Biochemist: The target is holo-[acyl-carrier-protein] synthase from Actinomycetota.

Target sequence: MSAIGLDLLEIDRLERALERRPRLAQRLFTDAERAYAASKARPAQHLAARFCAKEAVAKALRLQAWSWQDIEVVGGPDGARVVLRGGLAGLGADVDVSLTHSRGMAGAVALVR

Starting nanobody, numbered sequentially: DVQLVESGGGLVQAGGSLRLSCAASGFIFSDSALYWGRQAPGKGREWVSFIEGEIEVTAYASSVKGRFTISRDNAKNTLYLQMNNLKPEDTALYYCAKEGDGSTNARGDSWGQGTQVTVSS

Computed backbone of the complex, before any changes:
């Protein structure tokens, strides 16, 4: 049974939150996700896209309370994928994602197969 | 003056539930980053659950996800932690805290005295 999730976020909103809340990045993103974003010219846009991907996945799976560390976005611009970890690994779900940004917005869609 | 007062702790059998409350004053509650932490005897402080007002997110430590739920009531300036399916490992002093705001002042976090949660087998 297919399910879809979608999320959008203003990149500047995330950037302001990360500035105000120094520990937020490590609460929401894996070490690998933060390292990937840090290697880019504008880290905030890559983190915002990953934020949207995790939200979209959670919506598609209809999760109520979940750990941000348990939904990991892996890979770069042409091959991003989601790895479900921890308690979510047992779901056996097959989830595709597509990430994008345009101007000051980031977005992602998730499809559960 | 930031004040955080926890309540709702107590002794509970494994598998049981408790709801912790944290009454807050002295800051803009809805705009804040707030969290629950805990400290077991002889161990360091561990963050448990976090709620943030700018981008409106909640987050949980892996050890408690699926069992604990953080929420807040902005009208009552109160933070909650609903704890279900409690385990002896959850025994600790639970405290609520306000994160320092990195954009304005680096005074660090403010936290309450805590409320004891004891889970018996």
């Amino acid at each position: 049974m297919s399910a879809i999730g979608l999320d959008l976020l203003e990149i500047d909103r995330l950037e302001r939150a990360l500035e105000r809340r120094p520990r937020l990045a490590q609460r929401l993103f894996t070490d690998a996700e933060r390292a990937y974003a840090a290697s880019k010219a504008r880290p905030a846009q890559h983190l915002a896209a990953r934020f949207c991907a995790k939200e979209a996945v959670a919506k598609a799976l209809r999760l109520q309370a979940w750990s941000w560390q348990d939904i990991e976005v892996v890979g770069g611009p042409d091959g991003a994928r989601v790895v479900l970890r921890g308690g979510l690994a047992g779901l056996g779900a097959d989830v595709d994602v597509s990430l994008t940004h345009s101007r000051g917005m980031a977005g992602a869609v998730a499809l559960v197969r | 003056d930031v004040q955080l007062v926890e309540s709702g702790g107590g002794l509970v059998q494994a598998g049981g539930s408790l709801r912790l409350s944290c009454a807050a004053s002295g800051f803009i509650f809805s705009d804040s980053a707030l969290y629950w932490g805990r400290q077991a005897p002889g161990k360091g402080r561990e963050w448990v659950s976090f709620i943030e007002g700018e981008i409106e997110v909640t987050a949980y430590a892996s050890s408690v996800k699926g069992r604990f739920t953080i929420s807040r009531d902005n009208a009552k300036n109160t933070l909650y932690l609903q704890m279900n399916n409690l385990k002896p490992e959850d025994t600790a002093l639970y405290y609520c805290a306000k994160e320092g705001d990195g954009s304005t002042n680096a005074r660090g976090d403010s936290w309450g005295q805590g409320t004891q949660v004891t889970v018996s087998s």

All structures and binding outcomes here are computational predictions, not measurements.

What does D31->Y do to the binder?

Structural biologist: D31, in CDR1, makes a salt bridge with target R20 and a backbone hydrogen bond to target R21. The mutant is expected to be a weaker binder. Tyrosine keeps only the hydrogen bond, suggesting that the charge matters.

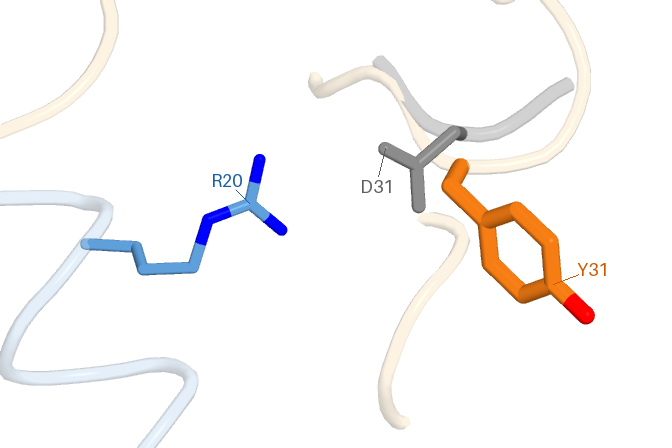
D31->Y is shown beside target R20, with the old side chain gray, the new one orange and the target blue. Throughout, dashed lines are the polar contacts of just the one model drawn; some don't hold up in repeat predictions, and the text doesn't count them.

Biochemist: And D31->G + D109->R?

Structural biologist: These aspartates, in CDR1 and CDR3, pair with target R20 and R23 respectively. A far weaker binder is expected. No reliable pose emerges, plausibly because both bridges go and a positive charge faces arginines.

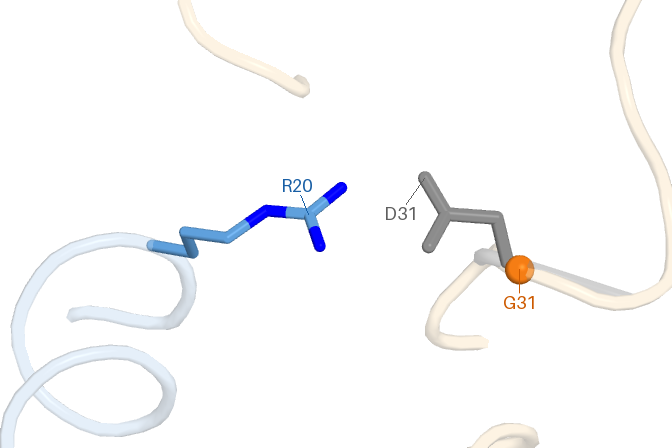
D31->G is overlaid on the starting pose near target R20.

Biochemist: What about E54->V + G102->R?

Structural biologist: In CDR2, E54 bridges to target R16 and R20, touches A17 and makes a backbone hydrogen bond to R13. G102, in CDR3, bonds backbone to backbone with target R20. Predicted binding is about the same. Valine gives up the bridges, while arginine rests against target R20 and P22, so loss and gain may cancel.

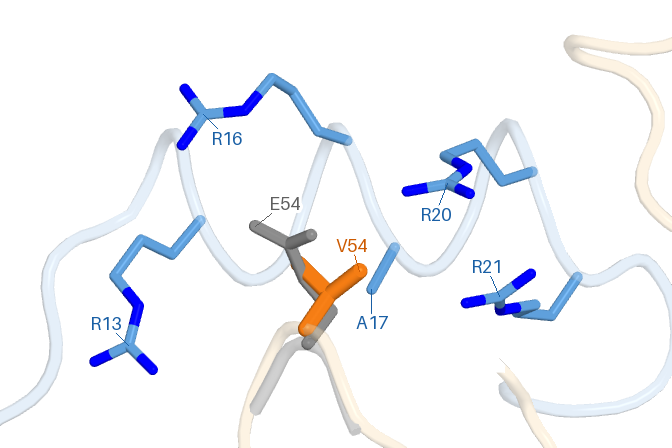
E54->V appears among target R13, R16, A17, R20 and R21.

Biochemist: How does Y35->R + I55->T fare?

Structural biologist: Y35 in CDR1 grazes target R23 and R27, while I55 in CDR2 nestles against target R13, L14, A17 and F51. This is expected to be a much weaker binder. It has no dependable pose; charge repulsion, lost hydrophobic contact or both could be responsible.

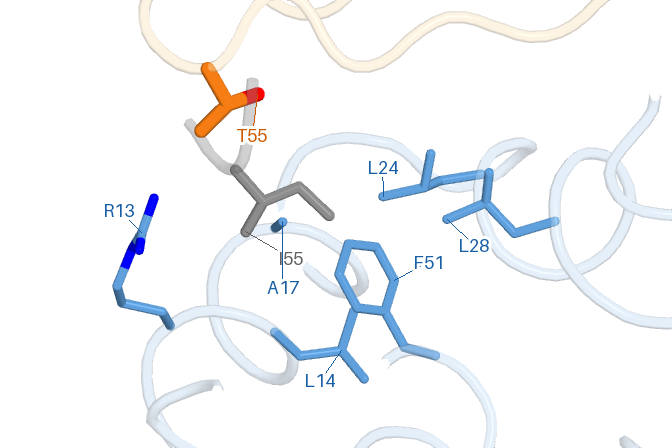
I55->T is superimposed on the starting pose by target R13, L14, A17 and F51.

Biochemist: And Y35->W alone?

Structural biologist: Replacing that tyrosine at the fringe of target R23 and R27 leaves expected binding similar. Tryptophan also just skims them, so its larger ring seems to add little.

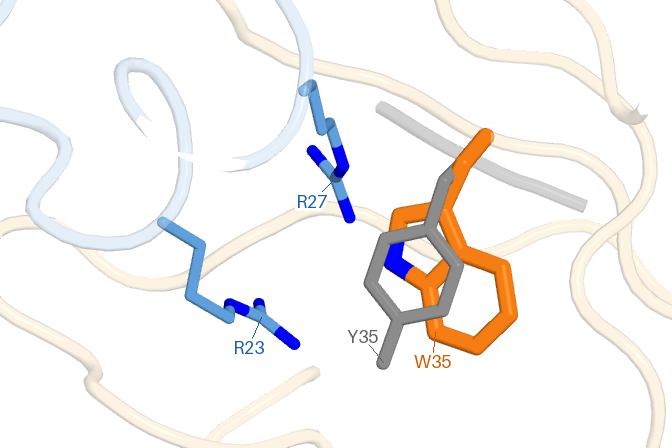
Y35->W is shown with target R23 and R27.

Biochemist: What happens with S32->A?

Structural biologist: This CDR1 serine only brushes target R21. The variant is expected to be a comparable binder. Alanine's contact is equally faint, and the hydroxyl appears dispensable.

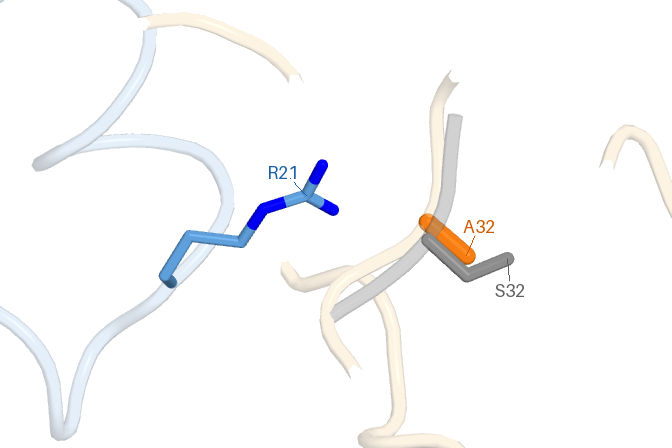
S32->A lies near target R21.

Biochemist: What of I55->K?

Structural biologist: The isoleucine occupies the largely nonpolar patch at target L14, A17 and F51, alongside R13. With lysine, a far weaker binder is expected. No convincing complex forms, probably because a positive charge suits neither the patch nor the neighbouring arginine.

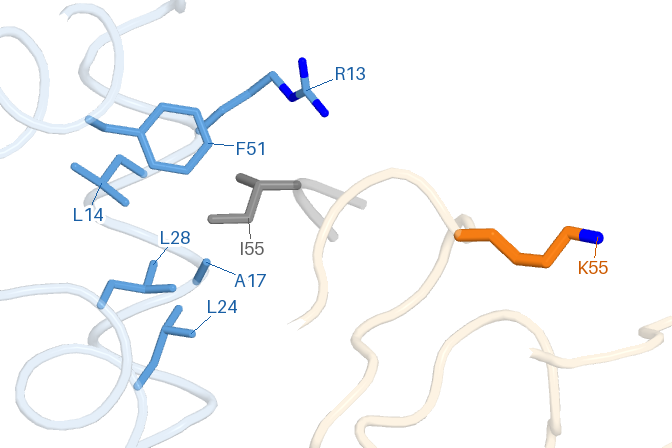
I55->K is laid onto the starting pose beside target R13, L14, A17 and F51.

Biochemist: And A33->T?

Structural biologist: A33, in CDR1, sits against target R21. The prediction is a weaker binder. Threonine hydrogen-bonds to that arginine and some packing appears elsewhere, but binder D101 loses its bridge to target R20, and binder W47 leaves target R27. The branched side chain may unsettle its surroundings.

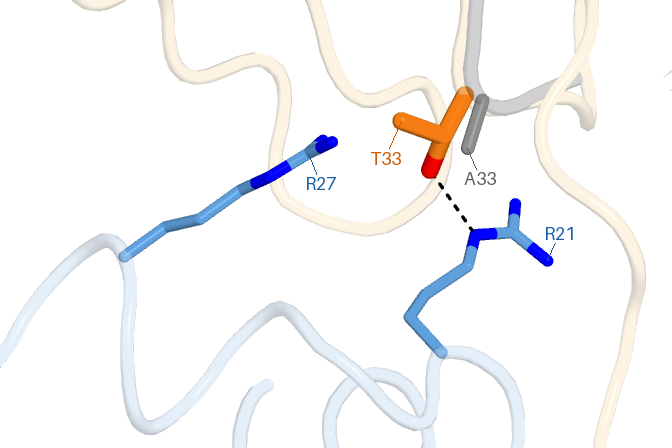
A33->T appears with target R21 and R27.

Biochemist: What does E52->T do?

Structural biologist: E52, in CDR2, lies along target R21 and forms a salt bridge with it. This mutant is expected to be a much weaker binder. It cannot be placed confidently, which suggests that the charge pair is an anchor.

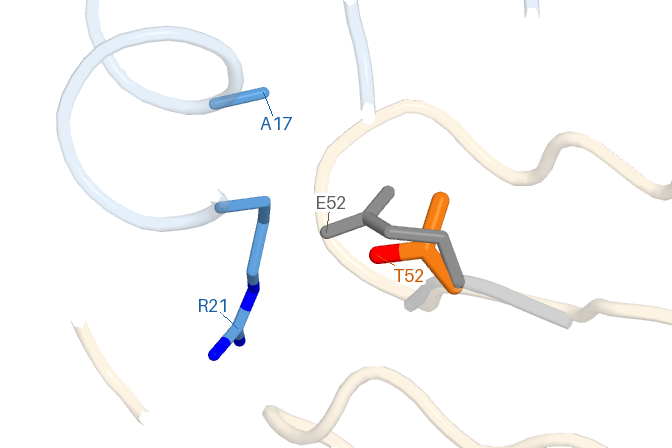
E52->T is overlaid on the starting pose near target A17 and R21.

Biochemist: How about G53->D + D109->N?

Structural biologist: G53 in CDR2 scarcely reaches target R21, and D109 pairs with target R23. Together the mutations are expected to give a weaker binder. The new aspartate bridges to target R20 and R21, but asparagine loses the R23 bridge and binder E52 loses packing against target R21. Another acid at already paired arginines may not repay those losses.

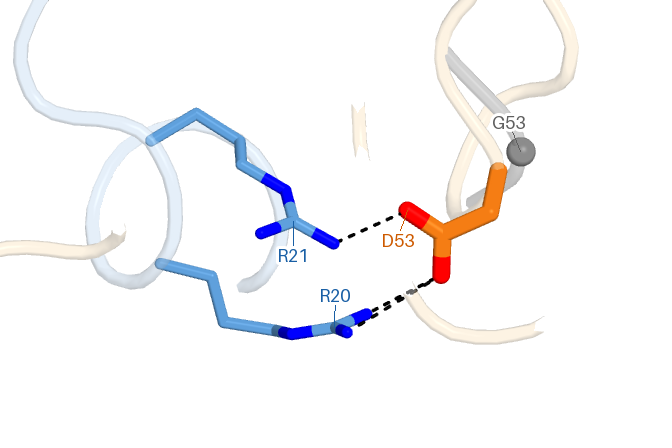
G53->D is shown with target R20 and R21.

Biochemist: And I55->L + G102->R?

Structural biologist: We are still building on the starting sequence, with I55 on the nonpolar patch and G102 bonded to target R20's backbone. This is expected to be a stronger binder, and it becomes the working design. Leucine contacts target R13, L14 and A17, though not F51. Arginine keeps the backbone bond, adds a hydrogen bond to target E19's backbone and leans on P22. Binder D31 and S103 also gain hydrogen bonds to target R20. That richer network may help, but no round isolates either mutation.

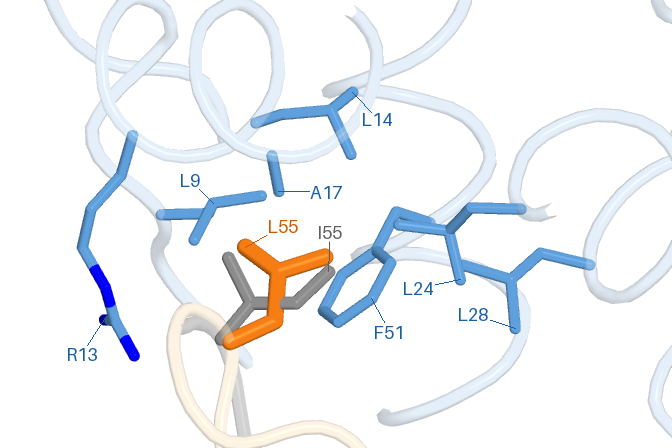
I55->L sits among target R13, L14, A17 and F51.

Biochemist: On that background, what does Y35->D do?

Structural biologist: The tyrosine has only marginal contact with target R23 and R27. Expected binding hardly moves. Aspartate gains a bridge to target R27, perhaps offset by losses elsewhere, including binder R102's bond to target E19.

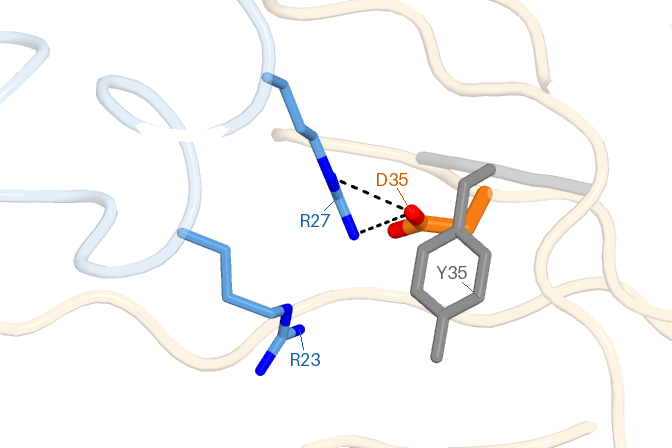
Y35->D appears beside target R23 and R27.

Biochemist: And E56->D?

Structural biologist: E56, in CDR2, just grazes target R13. The mutant is expected to be neither stronger nor weaker. The shorter acid stays just as peripheral, which probably explains it.

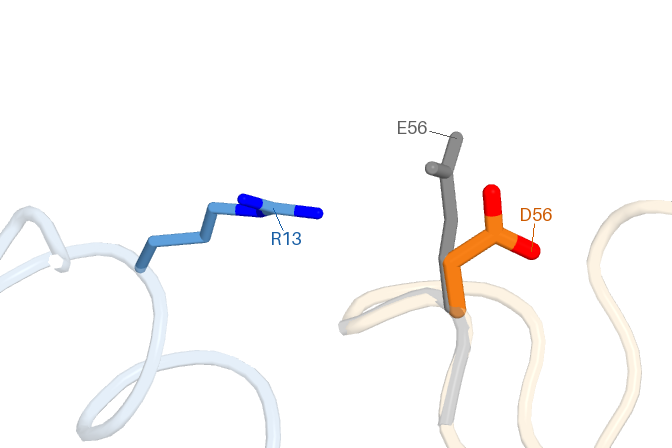
E56->D is shown near target R13.

Biochemist: What about A59->I?

Structural biologist: A59, also in CDR2, hardly reaches target W68. A binder of similar strength is expected. Isoleucine fits against target R27, L28 and W68, and the contacts do not explain why that brings no benefit.

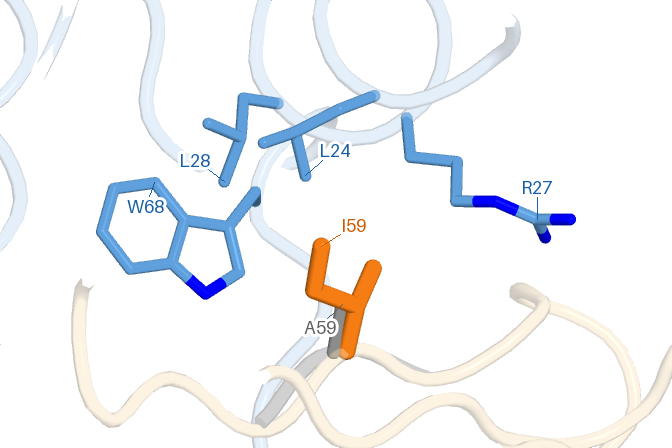
A59->I lies among target L24, R27, L28 and W68.

Biochemist: How does A33->T + E54->R turn out?

Structural biologist: A33 touches target R21, and E54 pairs with target R16 and R20. The expectation is a far weaker binder. No trustworthy pose is found. Threonine was already unfavorable alone, and the charge reversal probably adds repulsion.

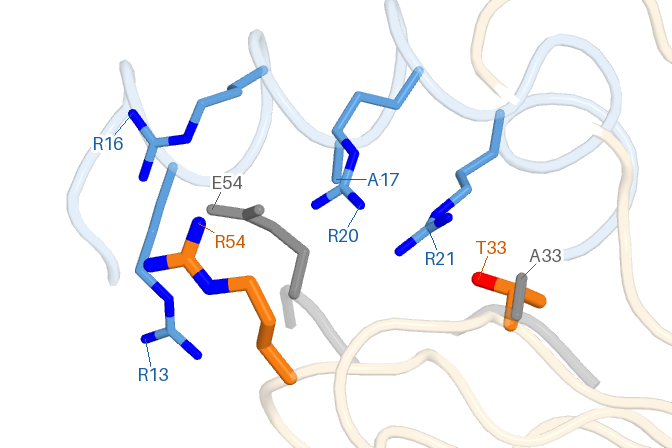
A33->T + E54->R is superimposed on the working design's pose by target R13, R16, A17, R20 and R21.

Biochemist: And S103->M?

Structural biologist: S103, in CDR3, touches and hydrogen-bonds to target R20. Predicted strength is essentially unchanged. Methionine keeps the packing without the hydrogen bond, so that bond seems inessential.

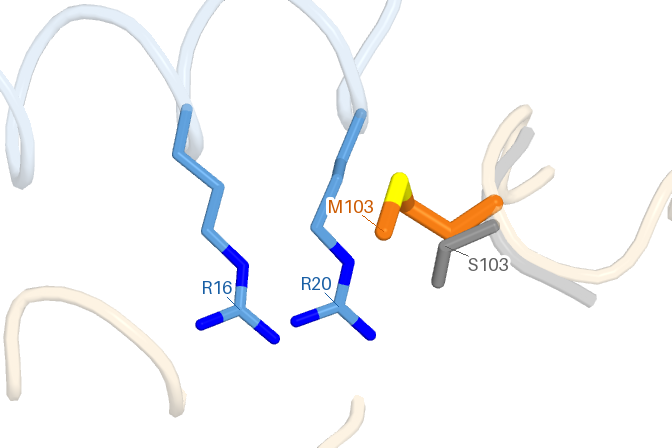
S103->M appears with target R16 and R20.

Biochemist: What happens with A59->R?

Structural biologist: This again replaces the alanine at the edge of target W68. It is expected to be a much weaker binder. Arginine contacts target R27 and W68 and hydrogen-bonds to S67 and R27's backbone, while binder Y60 loses its bond to target S67. Since isoleucine is tolerated, positive charge beside target R27 is a likelier problem than size alone.

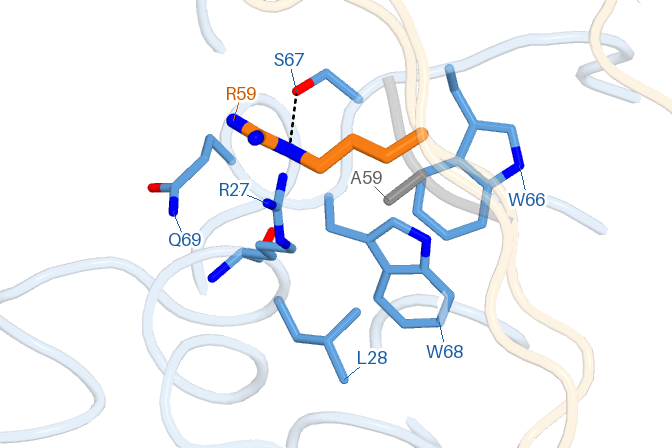
A59->R is shown among target R27, L28, S67 and W68.

Biochemist: And A33->W + F50->S?

Structural biologist: A33 abuts target R21, and F50, in CDR2, rests on target L24 and R27. A far weaker binder is predicted. The pose is uncertain; tryptophan may crowd the arginine, and serine may be too small and polar.

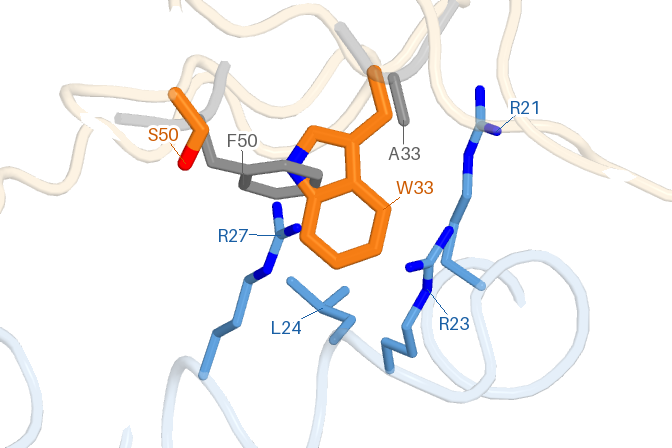
A33->W + F50->S is laid onto the working design's pose near target R21, R23, L24 and R27.

Biochemist: What does F50->L do?

Structural biologist: It removes the ring lying against target L24 and R27. The result is expected to be a stronger binder and becomes the working design. Leucine only brushes those residues, and binder R102's bond to target E19 disappears, so the contacts do not explain the gain. A smaller nonpolar side chain might ease crowding.

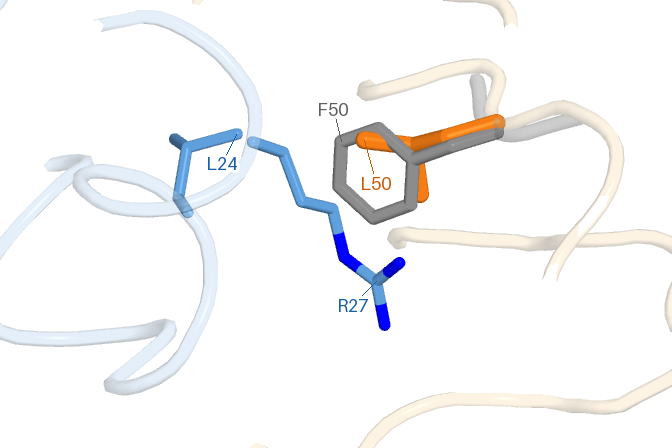
F50->L appears beside target L24 and R27.

Biochemist: Which design is best overall?

Structural biologist: The one carrying F50->L + I55->L + G102->R, which is expected to be a far stronger binder than the starting nanobody.

Final sequence: DVQLVESGGGLVQAGGSLRLSCAASGFIFSDSALYWGRQAPGKGREWVSLIEGELEVTAYASSVKGRFTISRDNAKNTLYLQMNNLKPEDTALYYCAKEGDRSTNARGDSWGQGTQVTVSS

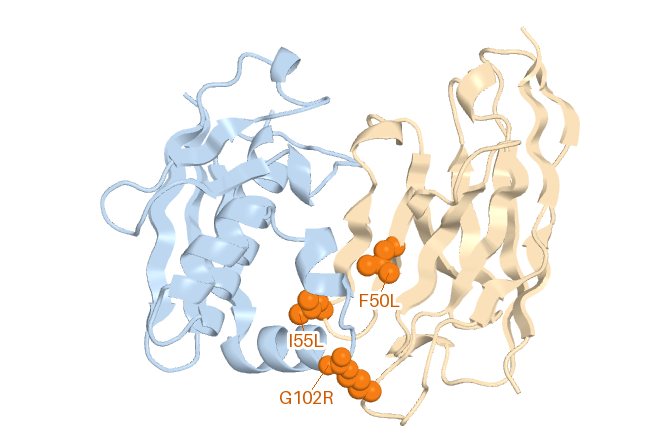
The final complex shows the target in pale blue and the binder in pale orange, with F50->L + I55->L + G102->R as orange spheres.

Biochemist: So what does this target want from a binder?

Structural biologist: The predictions favor acids facing its arginine-rich surface. Binder D31, E52, E54 and D101 meet the cluster of target R16, R20 and R21, while binder E99 pairs with target R23 and R27, and binder D109 with target R23. Single mutations support E52 and D31 most clearly.

They also favor nonpolar side chains in CDR2: L55 on target L14, A17 and F51, V57 on target F51 and W68, and leucine over phenylalanine at binder position 50. Binder T58, Y60 and S62 add hydrogen bonds along target S67 to D70. Binder position 33 does best as alanine among the residues tried, and arginine is accommodated at 102, beside target P22.

The things to avoid are removing the anchoring acids, enlarging position 33 and placing positive charge at 55 or 59, and possibly at 35, 54 or 109, where it appears only in paired mutations. Extra contacts alone do not ensure stronger predicted binding.